A binder for this DUF1036 domain-containing protein from Alphaproteobacteria faces a surface of strands and loops where acidic and small polar side chains mingle with hydrophobic ones. Covering it means displacing water from groups that are well solvated already.

Target sequence: MRALIAALTLAAAPAQAERLHFCWVGEAGFTMTGSMVVPDDRLDGGIVTEEDVTAFAIVGYRDGRQVGKWSLREMEPETSWVLTFDSEAMEFVMPGTSESQAWNANGAVNDCGNPGFGFNAGNGGQDVCVDGVFEYDSTIEPTTPLPASRAAVDPLCCGRELIG

Starting helical minibinder, 78 residues: MSRPPTLRDLYEMVQEIKQEALRGGMSREDFERLLGEARREVRATTTEAERRTREALFRRIAEGLRDLRARLRRILRR

The predicted pose of the binder on its target:
Amino acid sequence: MRALIAALTLAAAPAQAERLHFCWVGEAGFTMTGSMVVPDDRLDGGIVTEEDVTAFAIVGYRDGRQVGKWSLREMEPETSWVLTFDSEAMEFVMPGTSESQAWNANGAVNDCGNPGFGFNAGNGGQDVCVDGVFEYDSTIEPTTPLPASRAAVDPLCCGRELIG
Amino acid sequence: MSRPPTLRDLYEMVQEIKQEALRGGMSREDFERLLGEARREVRATTTEAERRTREALFRRIAEGLRDLRARLRRILRR
């Protein structure tokens, strides 16, 4: 057991995983900050999917005031959870792909919960869901880039220029 | 194309197809439905191994977008 623990600590997942941060700027004063943890061996220039993500959290704001949050710890069987990330470009793969982004929100029916928060990037745009309602005033162009990096973010440093 | 598509190539394709649809008189709602159908078809025909491989996934998406463009042009000729 101690030899296994020593071998496991030499290959320990926390030393071999990265926390990536991102900031989304929508319309009408909406922003969202987030982070995700991805194993280093998945940040190899390939495609990261929701199956690779070991921790994920997002917080939504309107005009700098928090309107909701969600994390993988709140996952339920009905939860929409679809993520596609390009580890070569270090950005999320946006609409026009086989996969959209659905982080506790799918545009077909209210699935971000009430209270709740989620994000969807699909054919019609990228927007947030707050307390069971898609905030269509927040919608931005579907192909707007959303990069992620090791640098921590907050809602005040999310500029529209960083996205577009 | 001899090189694999980039994310920017795919985004440009989507924007070009969207503009062609709108200029041809298709509503935004109808275009979004058509694009959604194309995306679902790509997902249904893409293996898990391909989905995890950047080059393979992007080639599958580009193929789906070319098929979408062809379908769009048939629709707009009517």
């Amino acid at each position: 057991m101690r030899a296994l623990i020593a071998a496991l600590t030499l290959a320990a997942a926390p030393a071999q995983a990265e926390r990536l941060h991102f900031c989304w700027v929508g319309e009408a004063g909406f922003t969202m900050t987030g982070s995700m943890v991805v194993p280093d061996d998945r940040l190899d220039g390939g495609i990261v999917t929701e199956e690779d993500v070991t921790a994920f959290a997002i917080v939504g704001y309107r005009d700098g005031r928090q309107v909701g949050k969600w994390s993988l710890r709140e996952m339920e069987p009905e939860t929409s959870w679809v993520l596609t990330f390009d580890s070569e470009a270090m950005e999320f793969v946006m609409p026009g792909t086989s996969e959209s982004q659905a982080w506790n929100a799918n545009g077909a029916v209210n699935d971000c919960g009430n209270p709740g928060f989620g994000f969807n990037a699909g054919n019609g745009g990228q927007d947030v869901c707050v307390d069971g309602v898609f905030e269509y005033d927040s919608t931005i162009e579907p192909t707007t880039p959303l990069p992620a990096s090791r640098a921590a973010v907050d809602p005040l440093c999310c500029g529209r220029e960083l996205i577009g | 194309m001899s090189r694999p598509p980039t994310l920017r190539d795919l985004y440009e394709m989507v924007q070009e197809i969207k503009q062609e649809a709108l200029r041809g008189g298709m509503s935004r709602e109808d275009f979004e439905r058509l694009l959604g159908e194309a995306r679902r078809e790509v997902r249904a025909t893409t293996t898990e191994a391909e989905r995890r491989t950047r080059e393979a996934l992007f080639r599958r998406i580009a193929e789906g977008l070319r098929d979408l463009r062809a379908r769009l042009r048939r629709i707009l000729r009517r």

Every structure and binding outcome here is computed, and none comes from measurement. Each step makes one or more swaps in the template, the best binder so far.

## Step 1: Glu32Phe

Assuming the binder acquires Glu32Phe, the complex is predicted to be far more stable. The starting design has no reliable placement, whereas Phe32 in helix 2 rests against target Pro142. An aromatic ring plausibly suits this proline better than a carboxylate does, especially beside target Glu141. The variant becomes the template.

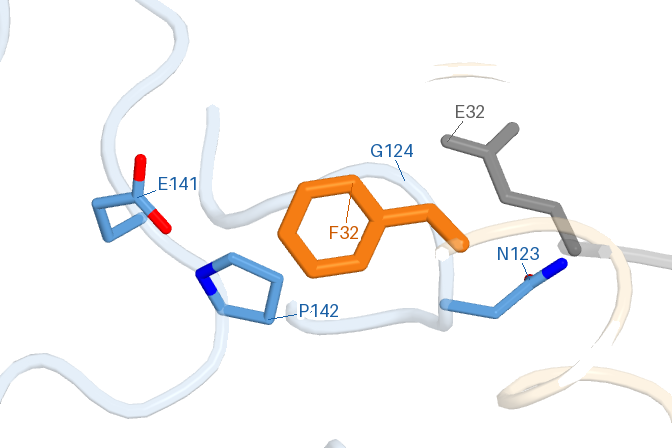
Glu32Phe, with the old side chain gray, the new one orange, and target Asn123, Gly124, Glu141 and Pro142 blue. The close-ups each come from a single predicted structure, whose polar contacts are dashed; only those that persist from model to model count as bonds in the text.

## Step 2: Arg51Trp

In silico, Arg51Trp should lower affinity sharply. In helix 3, Arg51 lies against target Thr49, forms a salt bridge with Glu50, and hydrogen-bonds to Thr84 and the Leu83 backbone. The variant cannot be placed reliably, probably because a neutral indole cannot reproduce this polar network. The template stands.

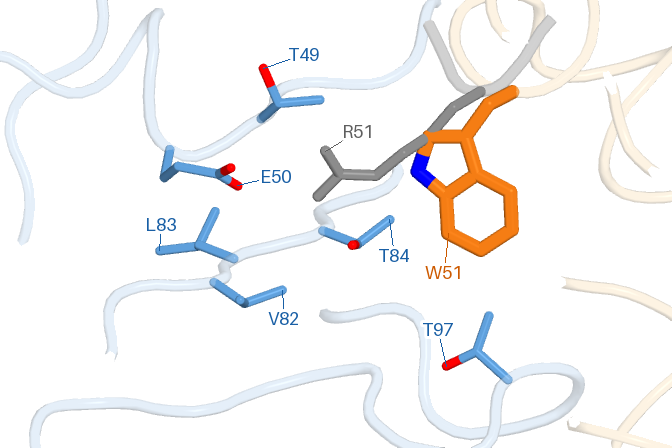
Arg51Trp beside target Thr49, Glu50, Leu83 and Thr84.

## Step 3: Leu7Ala and Val42Leu

As a variant of the template, Leu7Ala with Val42Leu is a much weaker predicted binder, and is dropped. Leu7 in helix 1 contacts target Glu91 and Val93, while Val42 in helix 2 has no lasting partner. The variant's position is uncertain. Alanine may be too short to pack here, but the swaps are not separated.

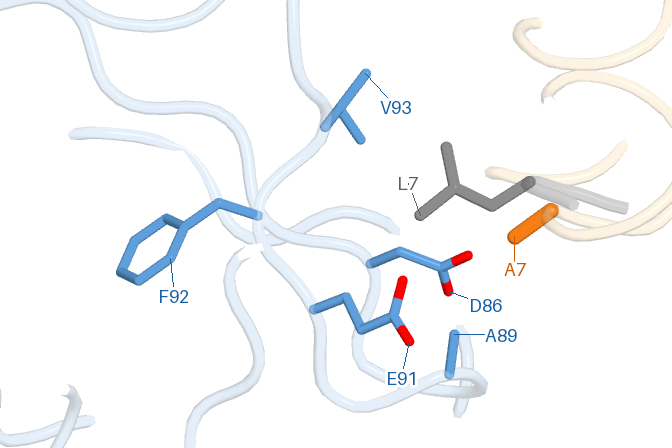
Leu7Ala, overlaid on the template's pose, near target Glu91 and Val93.

## Step 4: Lys18Arg

Our model estimates that Lys18Arg diminishes binding. Lys18 in helix 1 forms a salt bridge with target Glu141, and with arginine no dependable complex emerges. The charge is conserved, so the contacts do not explain the loss. Lysine stays.

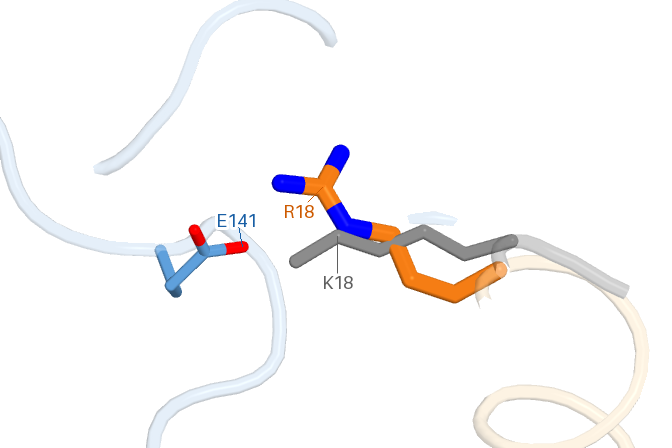
Lys18Arg, superimposed on the template's pose, with target Glu141.

## Step 5: Leu7Glu

With Leu7Glu, the complex is expected to be far less stable. The leucine that lies against target Glu91 and Val93 becomes an acid, and the binder has no clear placement. Lost hydrophobic packing and repulsion from Glu91 are both likely causes. The template keeps leucine.

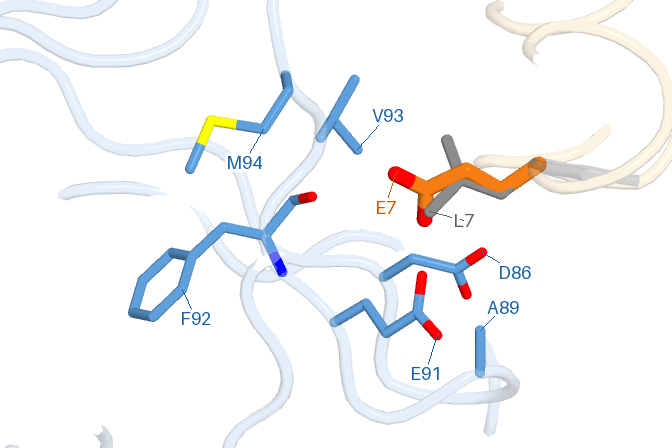
Leu7Glu, laid onto the template's pose, near target Asp86, Glu91 and Val93.

## Step 6: Val14Arg and Arg43Ser

In silico, Val14Arg with Arg43Ser should greatly reduce affinity. Val14 in helix 1 touches target Thr143, and Arg43 in helix 2 forms a salt bridge with target Glu99. Crowding by the new arginine or loss of the ion pair could explain why no convincing complex results. Neither swap is kept.

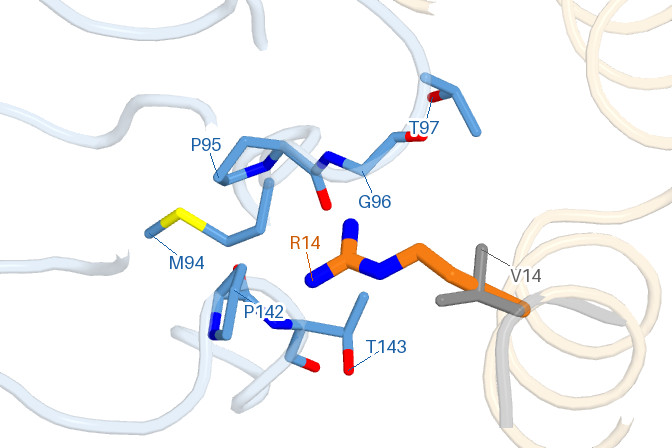
Val14Arg, overlaid on the template's pose, near target Pro142 and Thr143.

## Step 7: Gln15Glu and Leu72Val

The variant carrying Gln15Glu and Leu72Val is a stronger predicted binder and becomes the template. In helix 1, Gln15 hydrogen-bonds to target Thr143, whereas Glu15 sits near the like charge of target Glu141. Position 72 in helix 4 makes no persistent contact with either side chain. Binder Arg39 and Arg52 also lose contacts with target Gly122 and Thr49, respectively. These changes do not account for the gain.

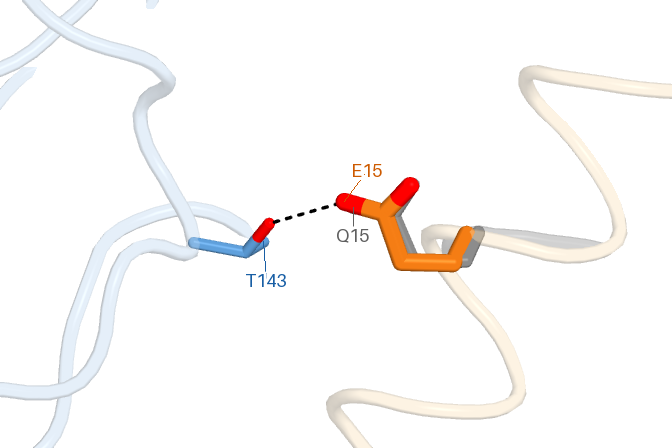
Gln15Glu beside target Thr143.

## Step 8: Tyr11Trp and Val42Phe

Our model estimates that Tyr11Trp with Val42Phe severely weakens binding. Tyr11 in helix 1 hydrogen-bonds to the target backbone at Phe92 and Met94 and lies against Met94, Thr143 and Pro145. Binder Val42 now touches target Ser98. Either larger side chain might crowd the interface, leaving the pose unresolved. Both are discarded.

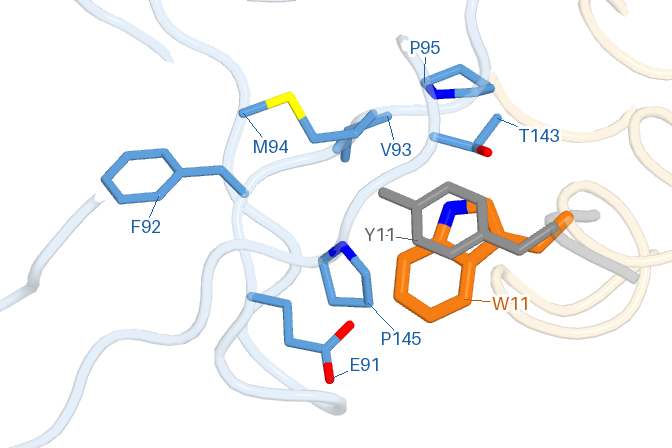
Tyr11Trp among target Phe92, Met94, Thr143 and Pro145.

## Step 9: Thr53Asn

Assuming the binder acquires Thr53Asn, the modelled complex is more stable. This loop position only grazes target Ile47 before and after, so the contacts offer no explanation. Asn53 is carried forward.

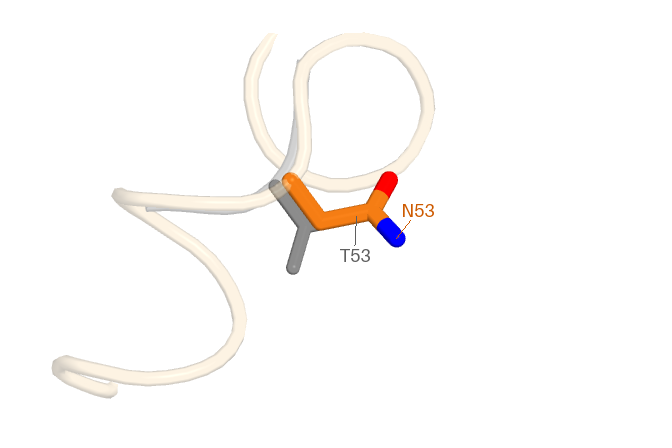
Thr53Asn, with no target residue close enough to draw.

## Step 10: Arg28Ala and Ile61Phe

In silico, Arg28Ala with Ile61Phe should lower affinity steeply. Arg28 in helix 2 pairs with the charge of target Glu141, and Ile61 in helix 4 leans on target Thr97. The variant has no trustworthy pose, which could reflect the missing charge, the added bulk or both. The template is unchanged.

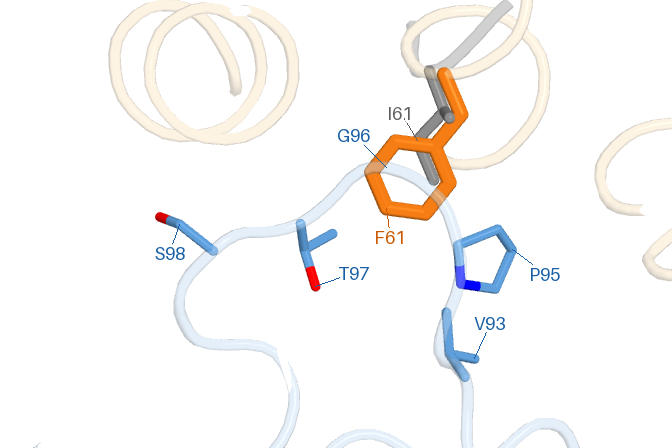
Ile61Phe near target Gly96, Thr97 and Ser98.

## Step 11: Leu7Ser

As a variant of the template, Leu7Ser is a far weaker predicted binder. Serine trades leucine's packing against target Glu91 and Val93 for hydrogen bonds to Asp86 and Glu91. Those bonds apparently cannot repay the lost nonpolar contact, a reading that also fits the alanine and glutamate variants. Leucine remains.

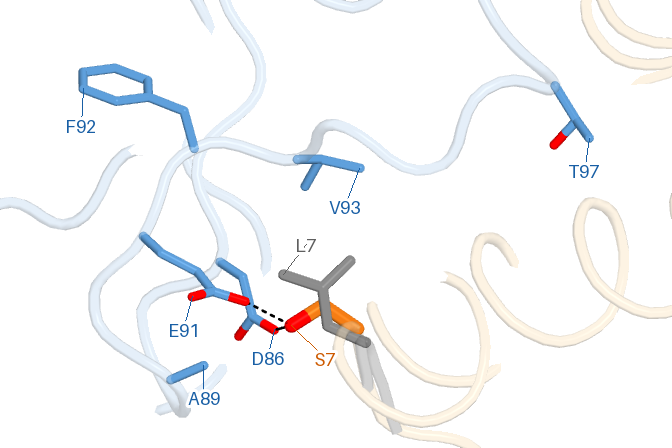
Leu7Ser with target Asp86, Glu91 and Val93.

## Step 12: Lys18His and Ile61Gln

Our model estimates that Lys18His with Ile61Gln greatly diminishes binding, and the pair is set aside. His18 loses lysine's salt bridge to target Glu141. Gln61 still touches target Thr97 and adds hydrogen bonds to it and the Ser98 backbone. The lost ion pair may outweigh these additions, though neither swap is tested alone.

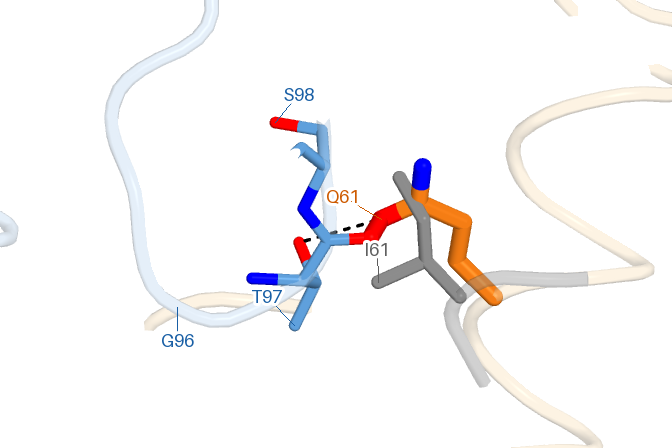
Ile61Gln beside target Gly96, Thr97 and Ser98.

## Step 13: Arg51Asn and Arg54Tyr

If the binder takes on Arg51Asn and Arg54Tyr, the complex is predicted to be much less stable. Arg54 in helix 4 lies along target Ile47, Asp86 and Glu88, forming a salt bridge with Asp86, as binder Arg51 does with target Glu50. Removing both positive charges probably explains the lack of a settled pose. The arginines stay.

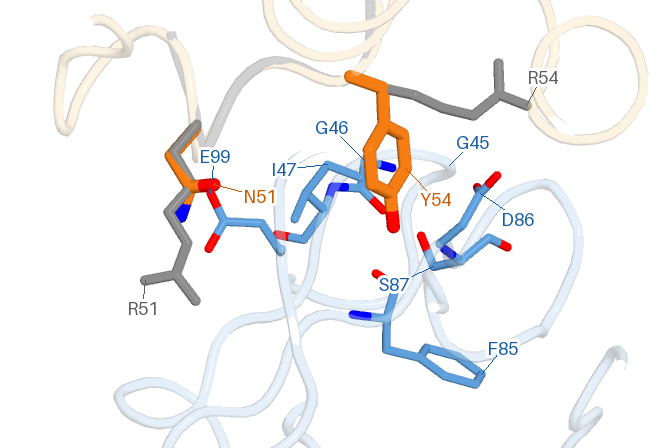
Arg54Tyr and Arg51Asn, laid onto the template's pose, with target Ile47 and Asp86.

## Step 14: Arg52Trp

In silico, Arg52Trp should cut affinity drastically. Arg52 in helix 3 forms a salt bridge with target Glu51, despite lying near target Arg42. Tryptophan yields no credible placement, suggesting that the attraction matters more than the repulsion. The swap is rejected.

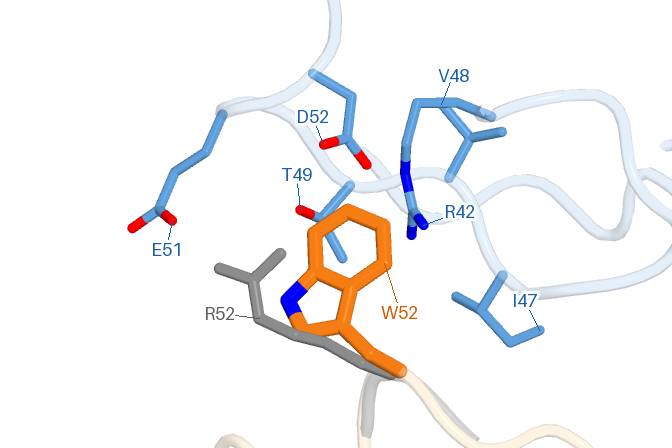
Arg52Trp, superimposed on the template's pose, near target Arg42 and Glu51.

## Step 15: Tyr11Gln and Arg39Gly

The variant with Tyr11Gln and Arg39Gly is a stronger predicted binder and becomes the template. Gln11 keeps tyrosine's contact with target Thr143 but gives up Met94. In helix 2, Arg39 touches target Thr97 and Ser98 and hydrogen-bonds to Asn123, whereas Gly39 makes a backbone-to-backbone hydrogen bond with Thr97. Binder Glu15 gains a hydrogen bond to target Thr143, and binder Arg40 reaches target Glu99. Smaller residues may permit a closer approach, but neither swap can be credited alone.

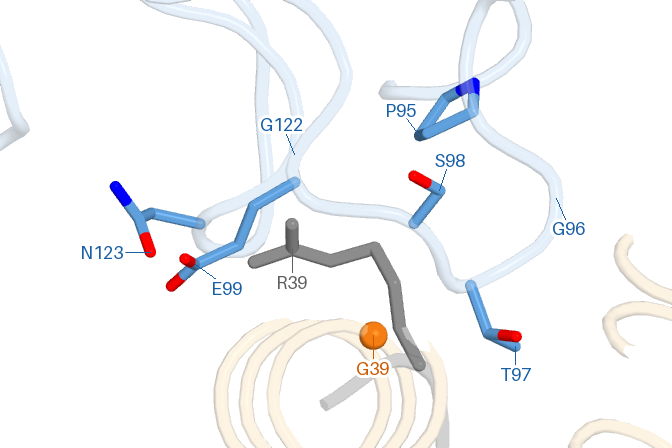
Arg39Gly near target Thr97, Ser98 and Asn123.

## Step 16: Phe32Ser and Arg51Met

Our model estimates that Phe32Ser with Arg51Met impairs binding heavily. Serine is too small to replace the ring lying against target Gly124, Glu141 and Pro142, and methionine lacks arginine's charge and side-chain donors. Either loss could account for the uncertain pose. The template is retained.

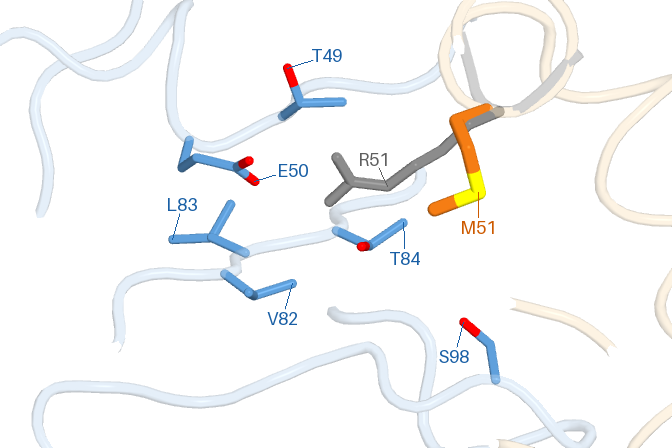
Arg51Met, overlaid on the template's pose, near target Thr49, Glu50, Leu83 and Thr84.

## Step 17: Arg51Leu

With Arg51Leu, the computed complex is far less stable. Leucine still meets target Thr49 but loses the polar bonds to Glu50, Leu83 and Thr84. Binder Glu15, Leu35 and Arg40 also lose contacts. Packing alone appears insufficient here, and arginine is kept.

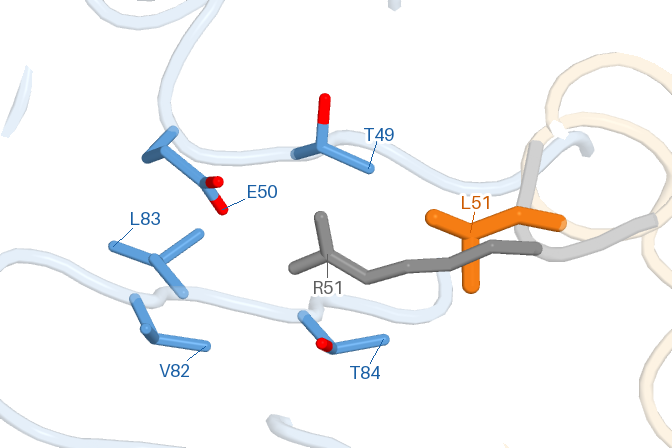
Arg51Leu beside target Thr49, Glu50, Leu83 and Thr84.

## Step 18: Ala38Leu

In silico, Ala38Leu should lower affinity greatly, and it is not adopted. Ala38 in helix 2 just brushes target Thr97, while leucine finds no stable partner. Binder Arg54 gains contact with target Gly46, but binder Arg51 loses target Thr49, Glu50 and Leu83. The added bulk may shift how the binder sits.

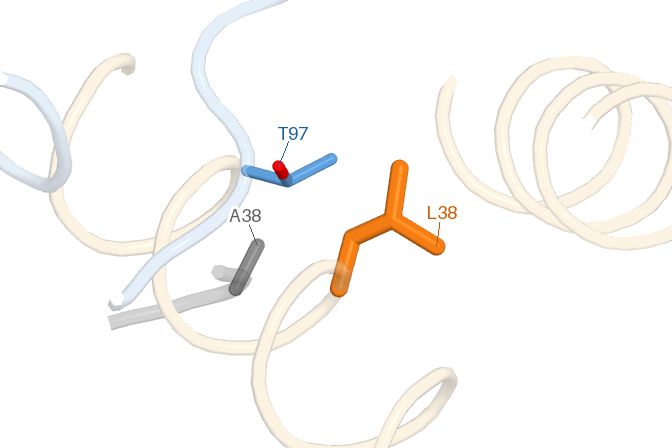
Ala38Leu next to target Thr97.

## The resulting design

The best design is the template from step 15, carrying Tyr11Gln, Gln15Glu, Glu32Phe, Arg39Gly, Thr53Asn and Leu72Val. Its interface is confidently modelled, and its predicted binding is far better than that of the start.

Final sequence: MSRPPTLRDLQEMVEEIKQEALRGGMSREDFFRLLGEAGREVRATTTEAERRNREALFRRIAEGLRDLRARVRRILRR

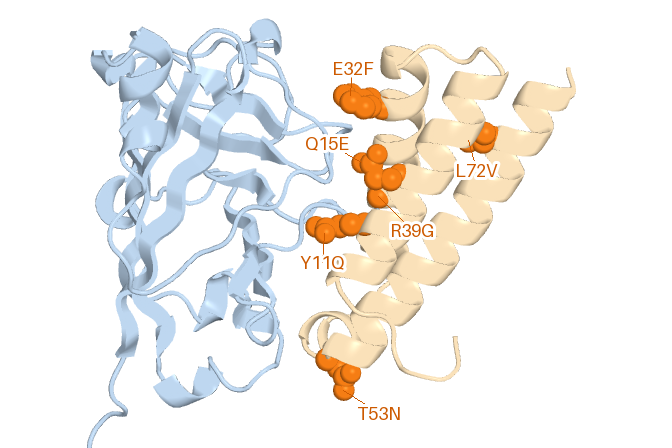
The whole final complex, with the target pale blue, the binder pale orange, and side chains that differ from the start as orange spheres.

The predictions favor hydrophobic anchors accompanied by positive charges. The clearest anchors are binder Phe32 against target Pro142 and binder Leu7 against target Glu91 and Val93. Binder Leu35, Leu57, Phe58 and Leu65 add packing but are untested. Among the charges, the binder is best served by Arg51 at target Glu50, Leu83 and Thr84, by lysine at position 18 facing target Glu141, and by keeping Arg52. Binder Arg28 and Arg54 also meet target acids, though their evidence comes from paired swaps. Gln11 and Gly39 are favored together, near target Thr143 and Thr97.

The predictions argue against polar residues at binder position 7, an acid at 32, neutral replacements at 51 and extra bulk at 38. New hydrogen bonds should not be expected to compensate for a lost hydrophobic anchor or salt bridge.